# Substitutions in a minibinder against a Nocardia WXG100 protein

The binder covers a long helical face of its target, a WXG100 family type VII secretion target from Nocardia. Aliphatic and aromatic side chains run along this face, interspersed with charged ones, and the 78-residue minibinder lays two helices against it.

Target sequence: MGKDLDFKGEHAERVAGEVDALSERIQAVLTKISGAETALWGCWGTDKTGQAFANGDNKNGYIASSEGQREVIASYPEFLSGDKGYAPEFRAAAKLLNATEQGNKAEIERPGRARR

Starting binder sequence: MSRVVTFLRPLLKKMKGLRPAFKQVKKQFKAASDAVKKAKGDNPAAKLFEEFADDLEDIADDLEDVFDEAFEALEEAL

Structure prediction before any mutation:
């Protein structure tokens, strides 16, 4: 909405929530892929054409591609929402932005400076 | 002020790194869909991979939009 309010802690918290929601959608896609692979395993058949699709000419067909893509896609939920991912970092930024706002207004009222 | 900038700049770099990585994931999924179509035509696996690639592309577009909004806001604040 407003420029300063759009980025302050409220904005950072909103972005963190959107990142978490996207992480959940990515996990749902992984679940769909795993379920479909289980249900459709072998759908390519046992003839030369189906085996070339599944295996390629040197383990570079569908099976290897699916495993590689699942591995890459599976890294994003942790990267986005894991303990050190982007959503916690945006929430930490929100706390920092809120503390900076309070610190600017509460310079006289800051009790914690005595320990330093 | 300077604490906020110090914390947010590494986040900006991480977010800029996600765009090319996510584009690479989308390319890999489309390549798998294309390989399925070339090998078997209209078999069920080819159709399912097309649906998964569309879903993943939609998710990637939404993620890019979220990061573009955050990038614009962070650049204006920094």
């Amino acid at each position: 909405m407003g420029k300063d309010l759009d980025f302050k802690g409220e904005h950072a918290e909103r972005v963190a929530g959107e990142v978490d929601a996207l992480s959940e959608r990515i996990q749902a896609v992984l679940t769909k892929i795993s379920g479909a692979e289980t249900a459709l395993w072998g759908c390519w058949g046992t003839d030369k054409t189906g085996q070339a699709f599944a295996n390629g000419d040197n383990k570079n067909g569908y099976i290897a591609s699916s495993e590689g893509q699942r591995e890459v896609i599976a890294s994003y939920p942790e990267f986005l929402s894991g303990d050190k991912g982007y959503a916690p970092e945006f929430r930490a930024a929100a706390k920092l932005l809120n503390a900076t706002e309070q610190g600017n207004k509460a310079e006289i009222e800051r009790p914690g400076r005595a320990r330093r | 002020m300077s604490r906020v900038v110090t914390f947010l700049r590494p986040l900006l770099k991480k977010m800029k790194g996600l765009r090319p990585a996510f584009k690479q994931v989308k390319k890999q999924f489309k390549a798998a869909s294309d390989a399925v179509k070339k090998a078997k035509g209209d078999n069920p696996a080819a159709k399912l991979f097309e649906e998964f690639a569309d879903d993943l592309e939609d998710i990637a577009d939404d993620l890019e939009d979220v990061f573009d909004e955050a990038f614009e806001a962070l650049e204006e604040a920094l």

All structures and binding effects described here are computed, not measured. Each mutant is built on the working design, the best sequence up to that point, and compared with it. Substitutions are always in the binder.

## A73V

Here A73V raises predicted binding. On helix 2, alanine touches target F7, whereas valine rests against target H11 and A12. The branched side chain may fill this site better, although contacts also shift elsewhere: binder L8 and L11 reach target A93 and F90, respectively, and binder Q28 hydrogen-bonds to target Q69. A73V enters the working design.

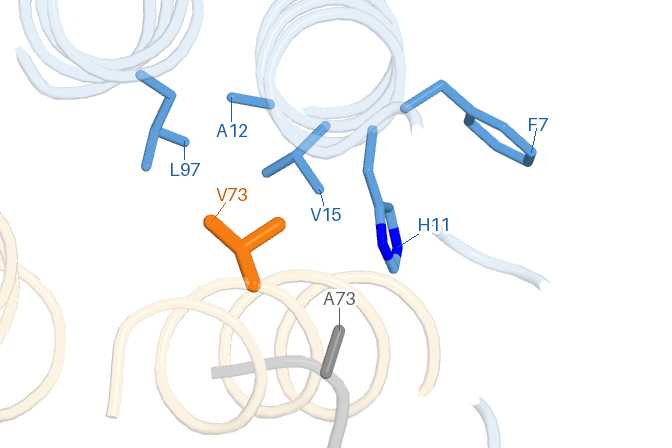
A73V is shown near target F7, H11 and A12, with the old side chain gray, the new one orange and target residues blue. Dashes in these pictures mark polar contacts in a single prediction; the text counts only contacts that most of the models share.

## E69L

For E69L, predicted affinity is higher than for the working design. The helix 2 glutamate lies close to target E18, another negative charge. Leucine removes that pairing and meets target V15, so reduced repulsion and added nonpolar contact may both help in this background. The substitution is kept.

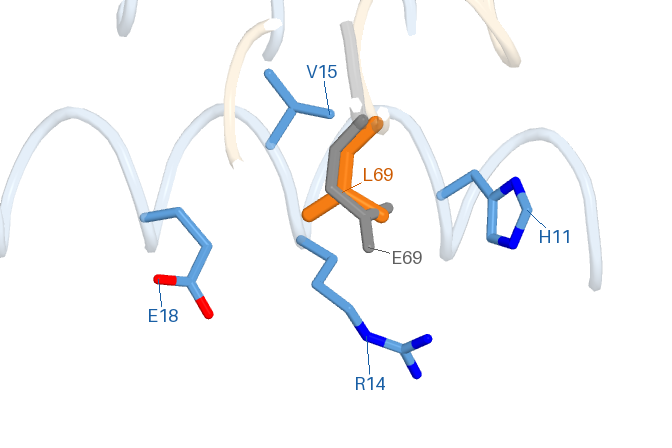
E69L is shown with target R14, V15 and E18.

## D55F and E75D

The D55F/E75D mutant is predicted to bind the target far worse. On helix 2, D55 touches target V29 and forms a salt bridge with target K32. Phenylalanine reaches both but cannot pair with the charge, and the bridge from binder E51 to the same lysine also disappears. Position 75 has no steady target contact in either form, which makes D55F the likelier cause, though it is not isolated. Neither is kept.

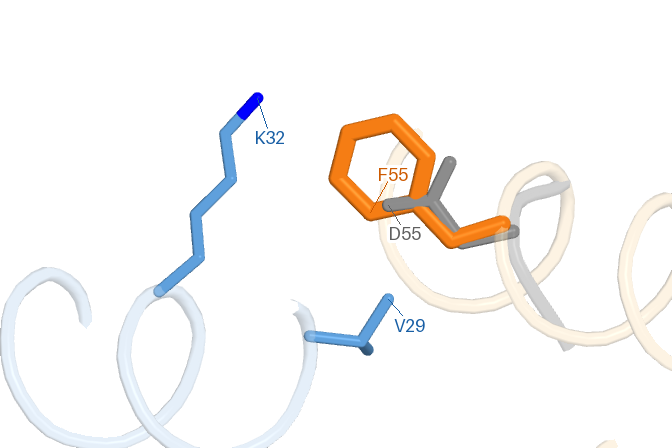
D55F is shown with target V29 and K32.

## F52M

With F52M, modelled binding suffers. The helix 2 phenylalanine spans target K32, I33, A36 and L40, while methionine retains only I33. Binder E51 also loses its salt bridge to target K32. A flexible chain may fit this patch less well than the ring, and the working design retains F52.

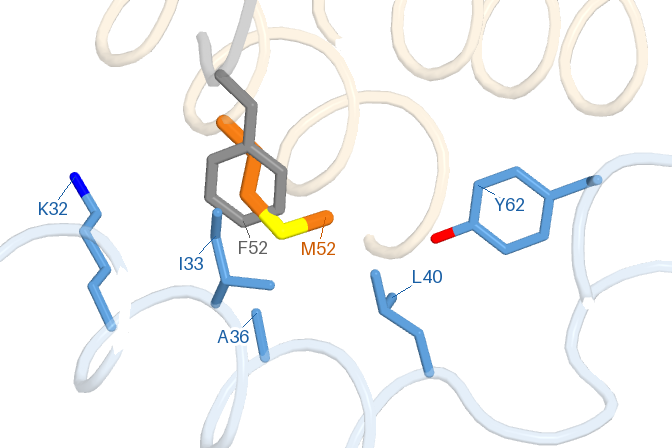
F52M is shown with target K32, I33, A36 and L40.

## L18I and L56M

For predicted binding, L18I with L56M is inconsequential. On helix 1, position 18 stays against target Y76 and exchanges target F79 for Y86. On helix 2, L56 only grazes target V29 and I73, while methionine settles against I73. These exchanges preserve hydrophobic character, which may explain the tolerance. Neither is carried forward.

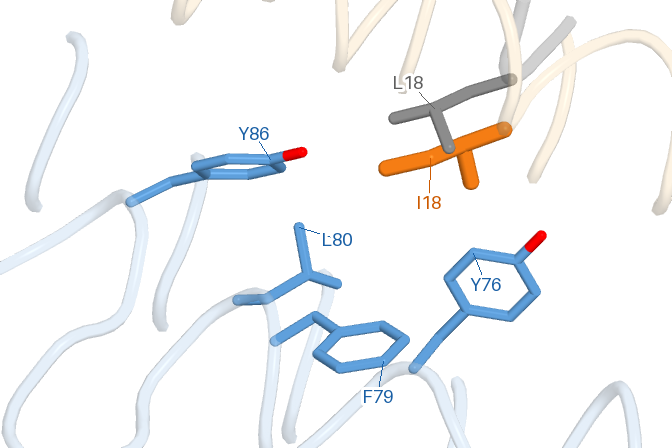
L18I is shown with target Y76, F79 and Y86.

## K40F

K40F is predicted to reduce binding sharply. Near the end of helix 1, lysine lies against target W44 and forms a salt bridge with target D47. Phenylalanine keeps the tryptophan contact but gives up the bridge without finding new partners, a plausible source of the penalty. Binder F49 and E51 also lose their contacts with target L40 and K32, respectively. The mutant is set aside.

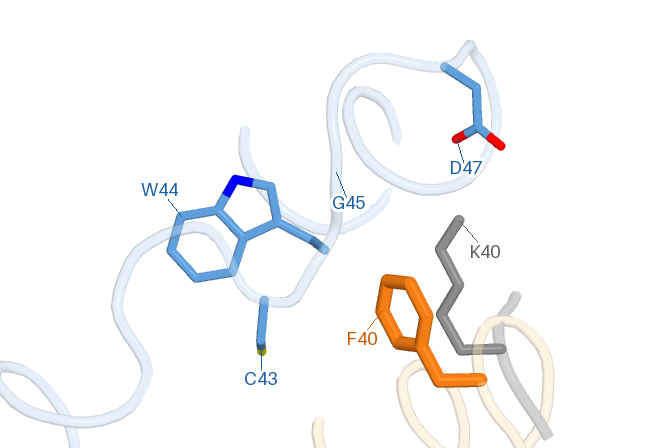
K40F is shown with target W44 and D47.

## E76Y

Here E76Y lowers computed binding. Near the end of helix 2, glutamate contacts target F7 and K8, whereas tyrosine contacts target K3 and F7. An acidic side chain may suit the neighborhood of the positively charged K8 better than a bulky ring does. The working design keeps E76.

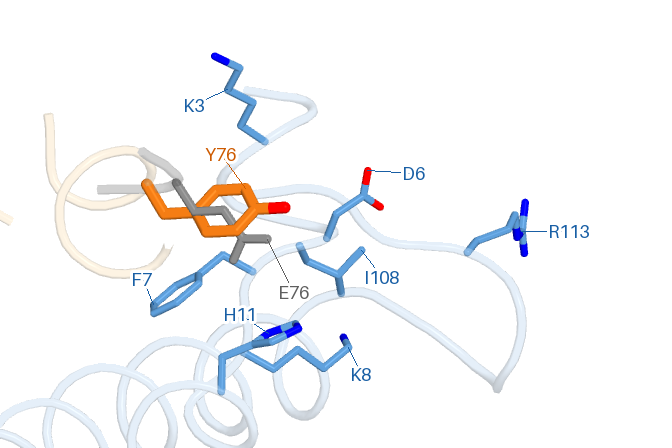
E76Y is shown with target K3, F7 and K8.

## A21Y and E76D

For A21Y with E76D, expected affinity is similar to that of the working design. On helix 1, A21 scarcely reaches target Y76, while tyrosine lies against both V72 and Y76 of the target. Aspartate at binder position 76 gives up target F7 but keeps K8, hydrogen-bonding to it and to target H11. Binder I59 loses target R25. The new contacts bring no evident net gain, and neither substitution is kept.

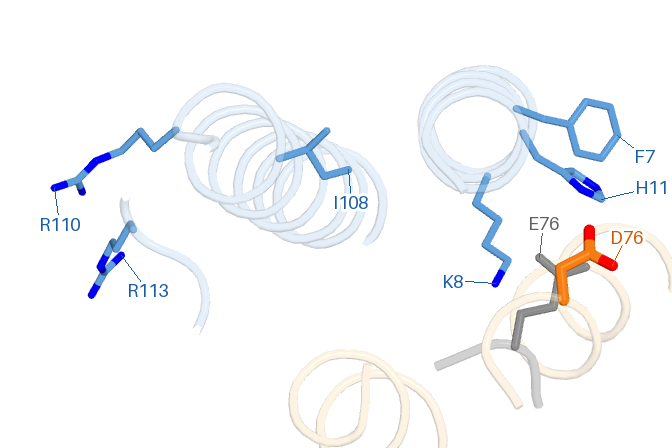
E76D is shown with target F7, K8 and H11.

## M1P and F52Y

The M1P/F52Y mutant binds the target worse in the model. Position 1, in a loop, has no stable target contact before or after. Tyrosine at position 52 keeps target K32, I33 and A36 but loses L40, and the bridge from binder E51 to target K32 is lost. The added hydroxyl may be poorly accommodated on this largely nonpolar patch, although the proline's effect is not separated. Both are discarded.

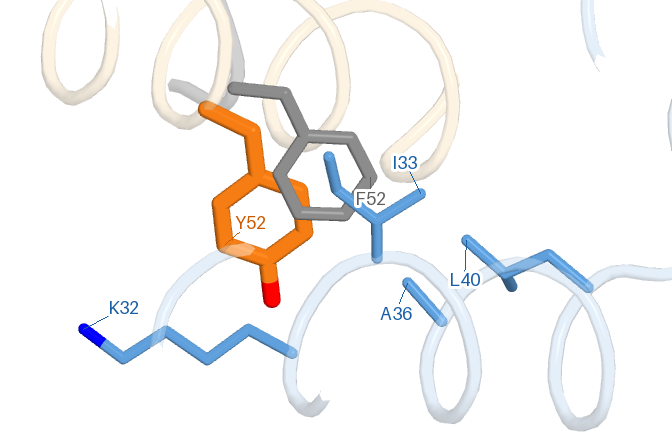
F52Y is shown with target K32, I33, A36 and L40.

## F52V and A70S

With F52V and A70S together, predicted binding improves. Valine keeps target K32 and I33 while releasing A36 and L40, so broad coverage from position 52 is not essential. Further along helix 2, serine preserves alanine's contact with target F90 and adds a hydrogen bond to target Y86. Binder L12 also gains both of these rings. The hydrogen bond, the compact valine or the repacking could each contribute, and both substitutions join the working design.

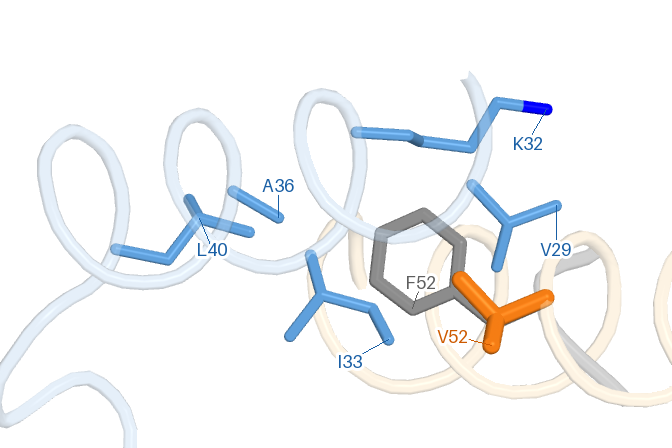
F52V is shown with target K32, I33, A36 and L40.

## L18I

For modelled binding, L18I alone makes little difference. Leucine touches target Y76, F79 and L80, and its isomer keeps the aromatic partners while losing L80. That contact appears dispensable from this position. L18 stays in the working design.

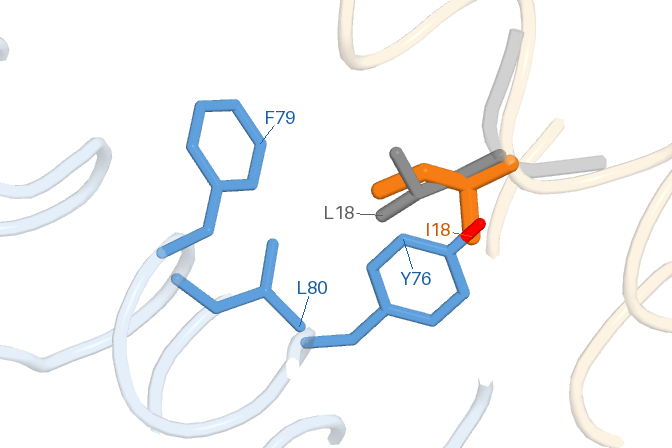
L18I is shown with target Y76, F79 and L80.

## L69E

The reversion L69E is predicted to leave binding essentially unchanged. Leucine's contacts with target R14 and V15 give way to a glutamate near target E18, while binder E72 gains target H11. The earlier advantage of leucine thus seems to depend on the background, and the contacts do not clearly explain why. The working design retains L69.

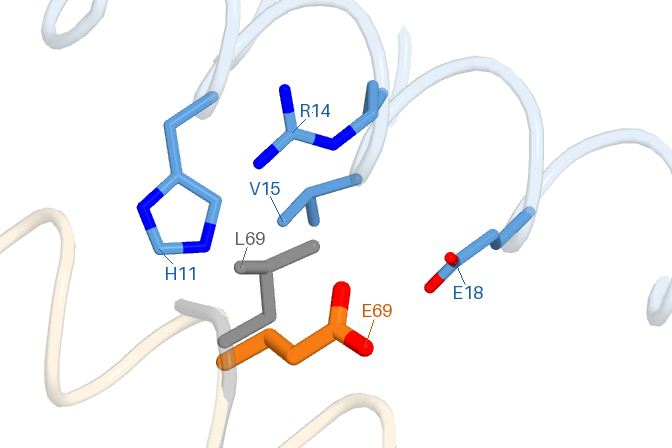
L69E is shown with target R14, V15 and E18.

## L11A and E76T

Here L11A with E76T lowers predicted binding. On helix 1, alanine keeps target Y86 but loses target E89, and neighboring binder L12 comes away from target Y86 and F90. Threonine at position 76 still touches target K8 but lacks the backbone hydrogen bond to it. Either loss could matter, and neither substitution is kept.

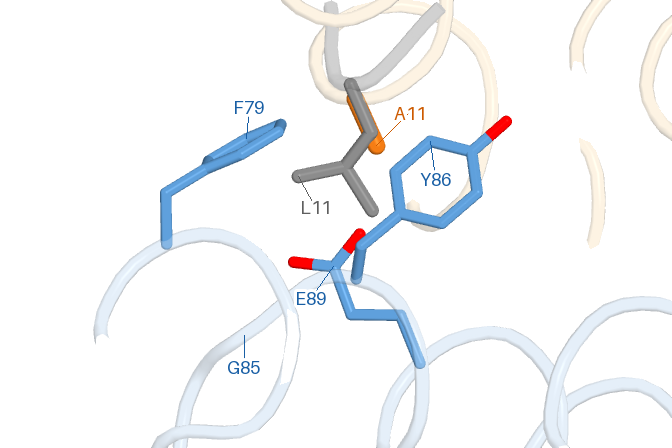
L11A is shown with target Y86 and E89.

## L12A

For L12A, computed affinity is far lower than for the working design. This helix 1 leucine rests on target Y86 and F90, whereas alanine only brushes Y86. Shortening the side chain probably leaves a gap over the rings, which small shifts elsewhere do not offset. The binder keeps L12.

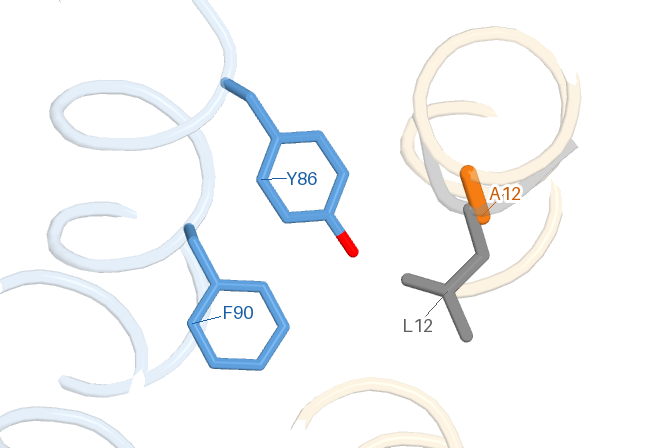
L12A is shown with target Y86 and F90.

## A39E and K40F

The A39E/K40F mutant is predicted to bind the target better. At the end of helix 1, A39 hardly meets target T49, while glutamate lies against it. Position 40 gives up its salt bridge to target D47 and its hydrogen bond to the backbone of target W44, but the ring now nestles among target C43, W44, G50 and F53. Nearby, binder V36, N43 and A45 gain target L40, C43 and A39, respectively.

This wider packing may repay the lost polar bonds, unlike in the earlier K40F mutant, where the ring reaches only target W44. Because the background now also includes F52V and A70S, the difference cannot be assigned to A39E alone. Both substitutions are carried forward.

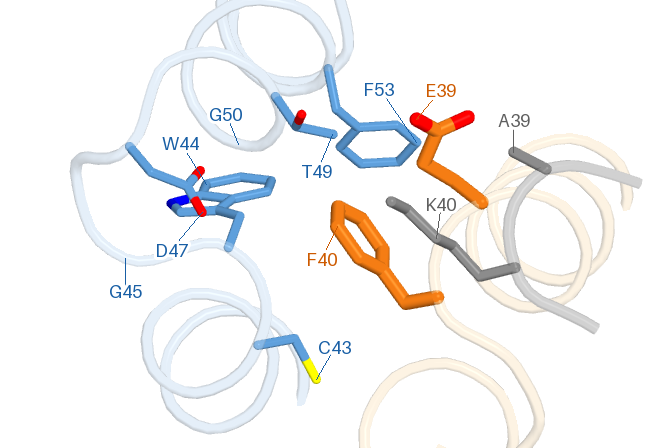
A39E and K40F are shown with target C43, W44, D47, T49, G50 and F53.

## V4L and A21K

With V4L and A21K, both on helix 1, expected binding is largely unaffected. Position 4 keeps target A93 and trades target L96 for L97, one leucine for another. Lysine at position 21 extends to target Y76, which alanine only skims, without evident benefit to the pair. Neither is adopted.

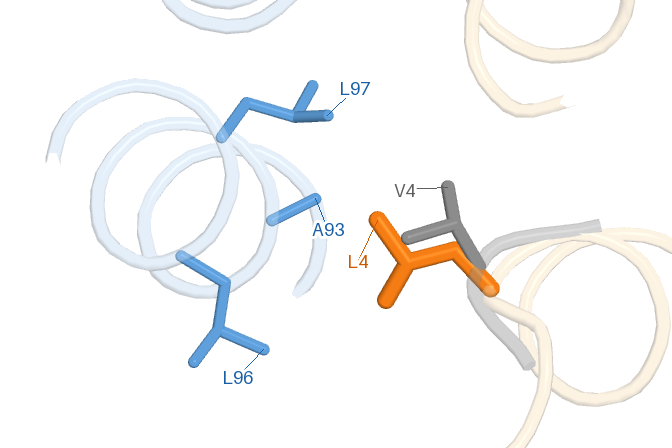
V4L is shown with target A93, L96 and L97.

## V25F

For predicted binding, V25F is roughly neutral. The helix 1 valine contacts target Q69, V72 and I73, and phenylalanine exchanges Q69 for target Y76. Binder M15 and F22 lose target L80 and I73, respectively, so the larger ring may merely redistribute packing. The working design keeps V25.

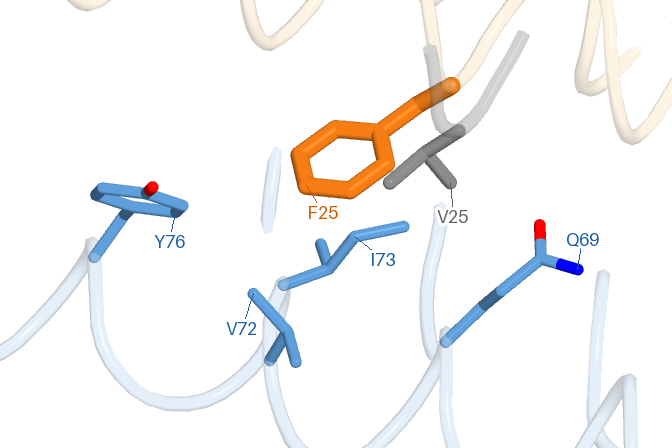
V25F is shown with target Q69, V72, I73 and Y76.

## L12I and L18I

L12I with L18I is predicted to do little to binding. Isoleucine at position 12 holds target F90 but loses target Y86, position 18 keeps target Y76 and F79, and binder L56 gains target I73. Set beside L12A, this suggests that hydrophobic bulk at position 12 matters more than exact shape. Neither substitution is kept.

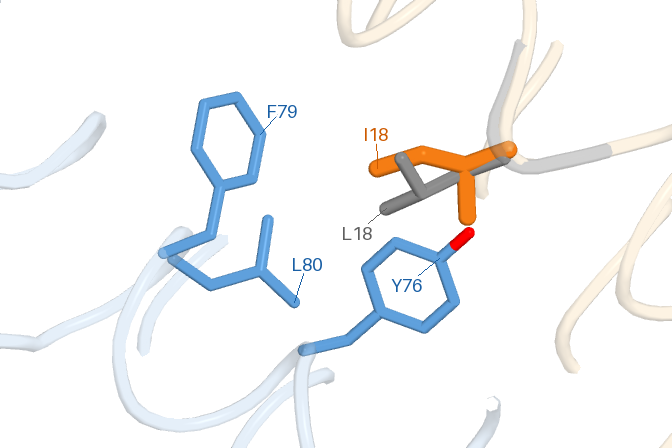
L18I is shown with target Y76, F79 and L80.

## The final design and the target's preferences

The best design overall carries A39E, K40F, F52V, E69L, A70S and A73V. It is predicted to bind far better than the starting sequence, and its interface is modelled with confidence.

Final binder sequence: MSRVVTFLRPLLKKMKGLRPAFKQVKKQFKAASDAVKKEFGDNPAAKLFEEVADDLEDIADDLEDVFDLSFEVLEEAL

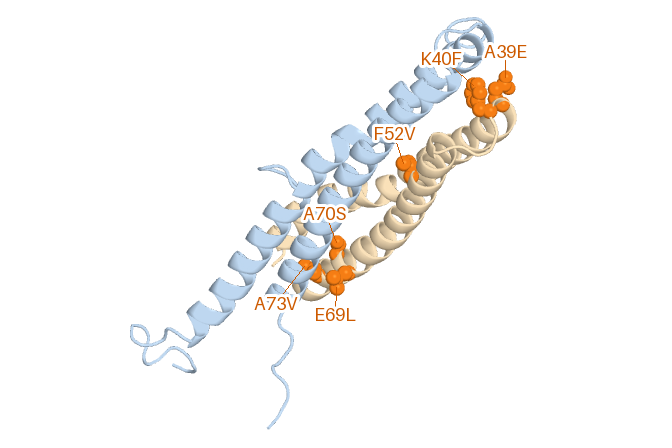
The whole final complex is shown with the target pale blue, the binder pale orange and side chains that differ from the start as orange spheres.

The predictions favor a long hydrophobic binder face with a few well-placed polar groups. Over target Y86 and F90, they favor leucine or isoleucine at binder position 12, accompanied by L11 and a hydrogen-bonding S70, the latter tested only alongside V52. Around target W44 and F53, they favor binder F40 together with E39, in a setting where the ring packs broadly. Valine suits binder position 73, against target H11 and A12, while leucine at position 69 helps in one background and is dispensable in another. Acidic residues appear worth keeping at binder positions 55 and 76, opposite target K32 and K8.

Binder position 18 accepts leucine or isoleucine, and the larger side chains tried at 4, 21 and 25 bring no predicted gain. The predictions disfavor alanine at 12, methionine at 52, tyrosine at 76, and giving up the salt bridge at 40 without new packing in return. Less certainly, because each comes with a second substitution, they also disfavor D55F, F52Y, L11A and E76T.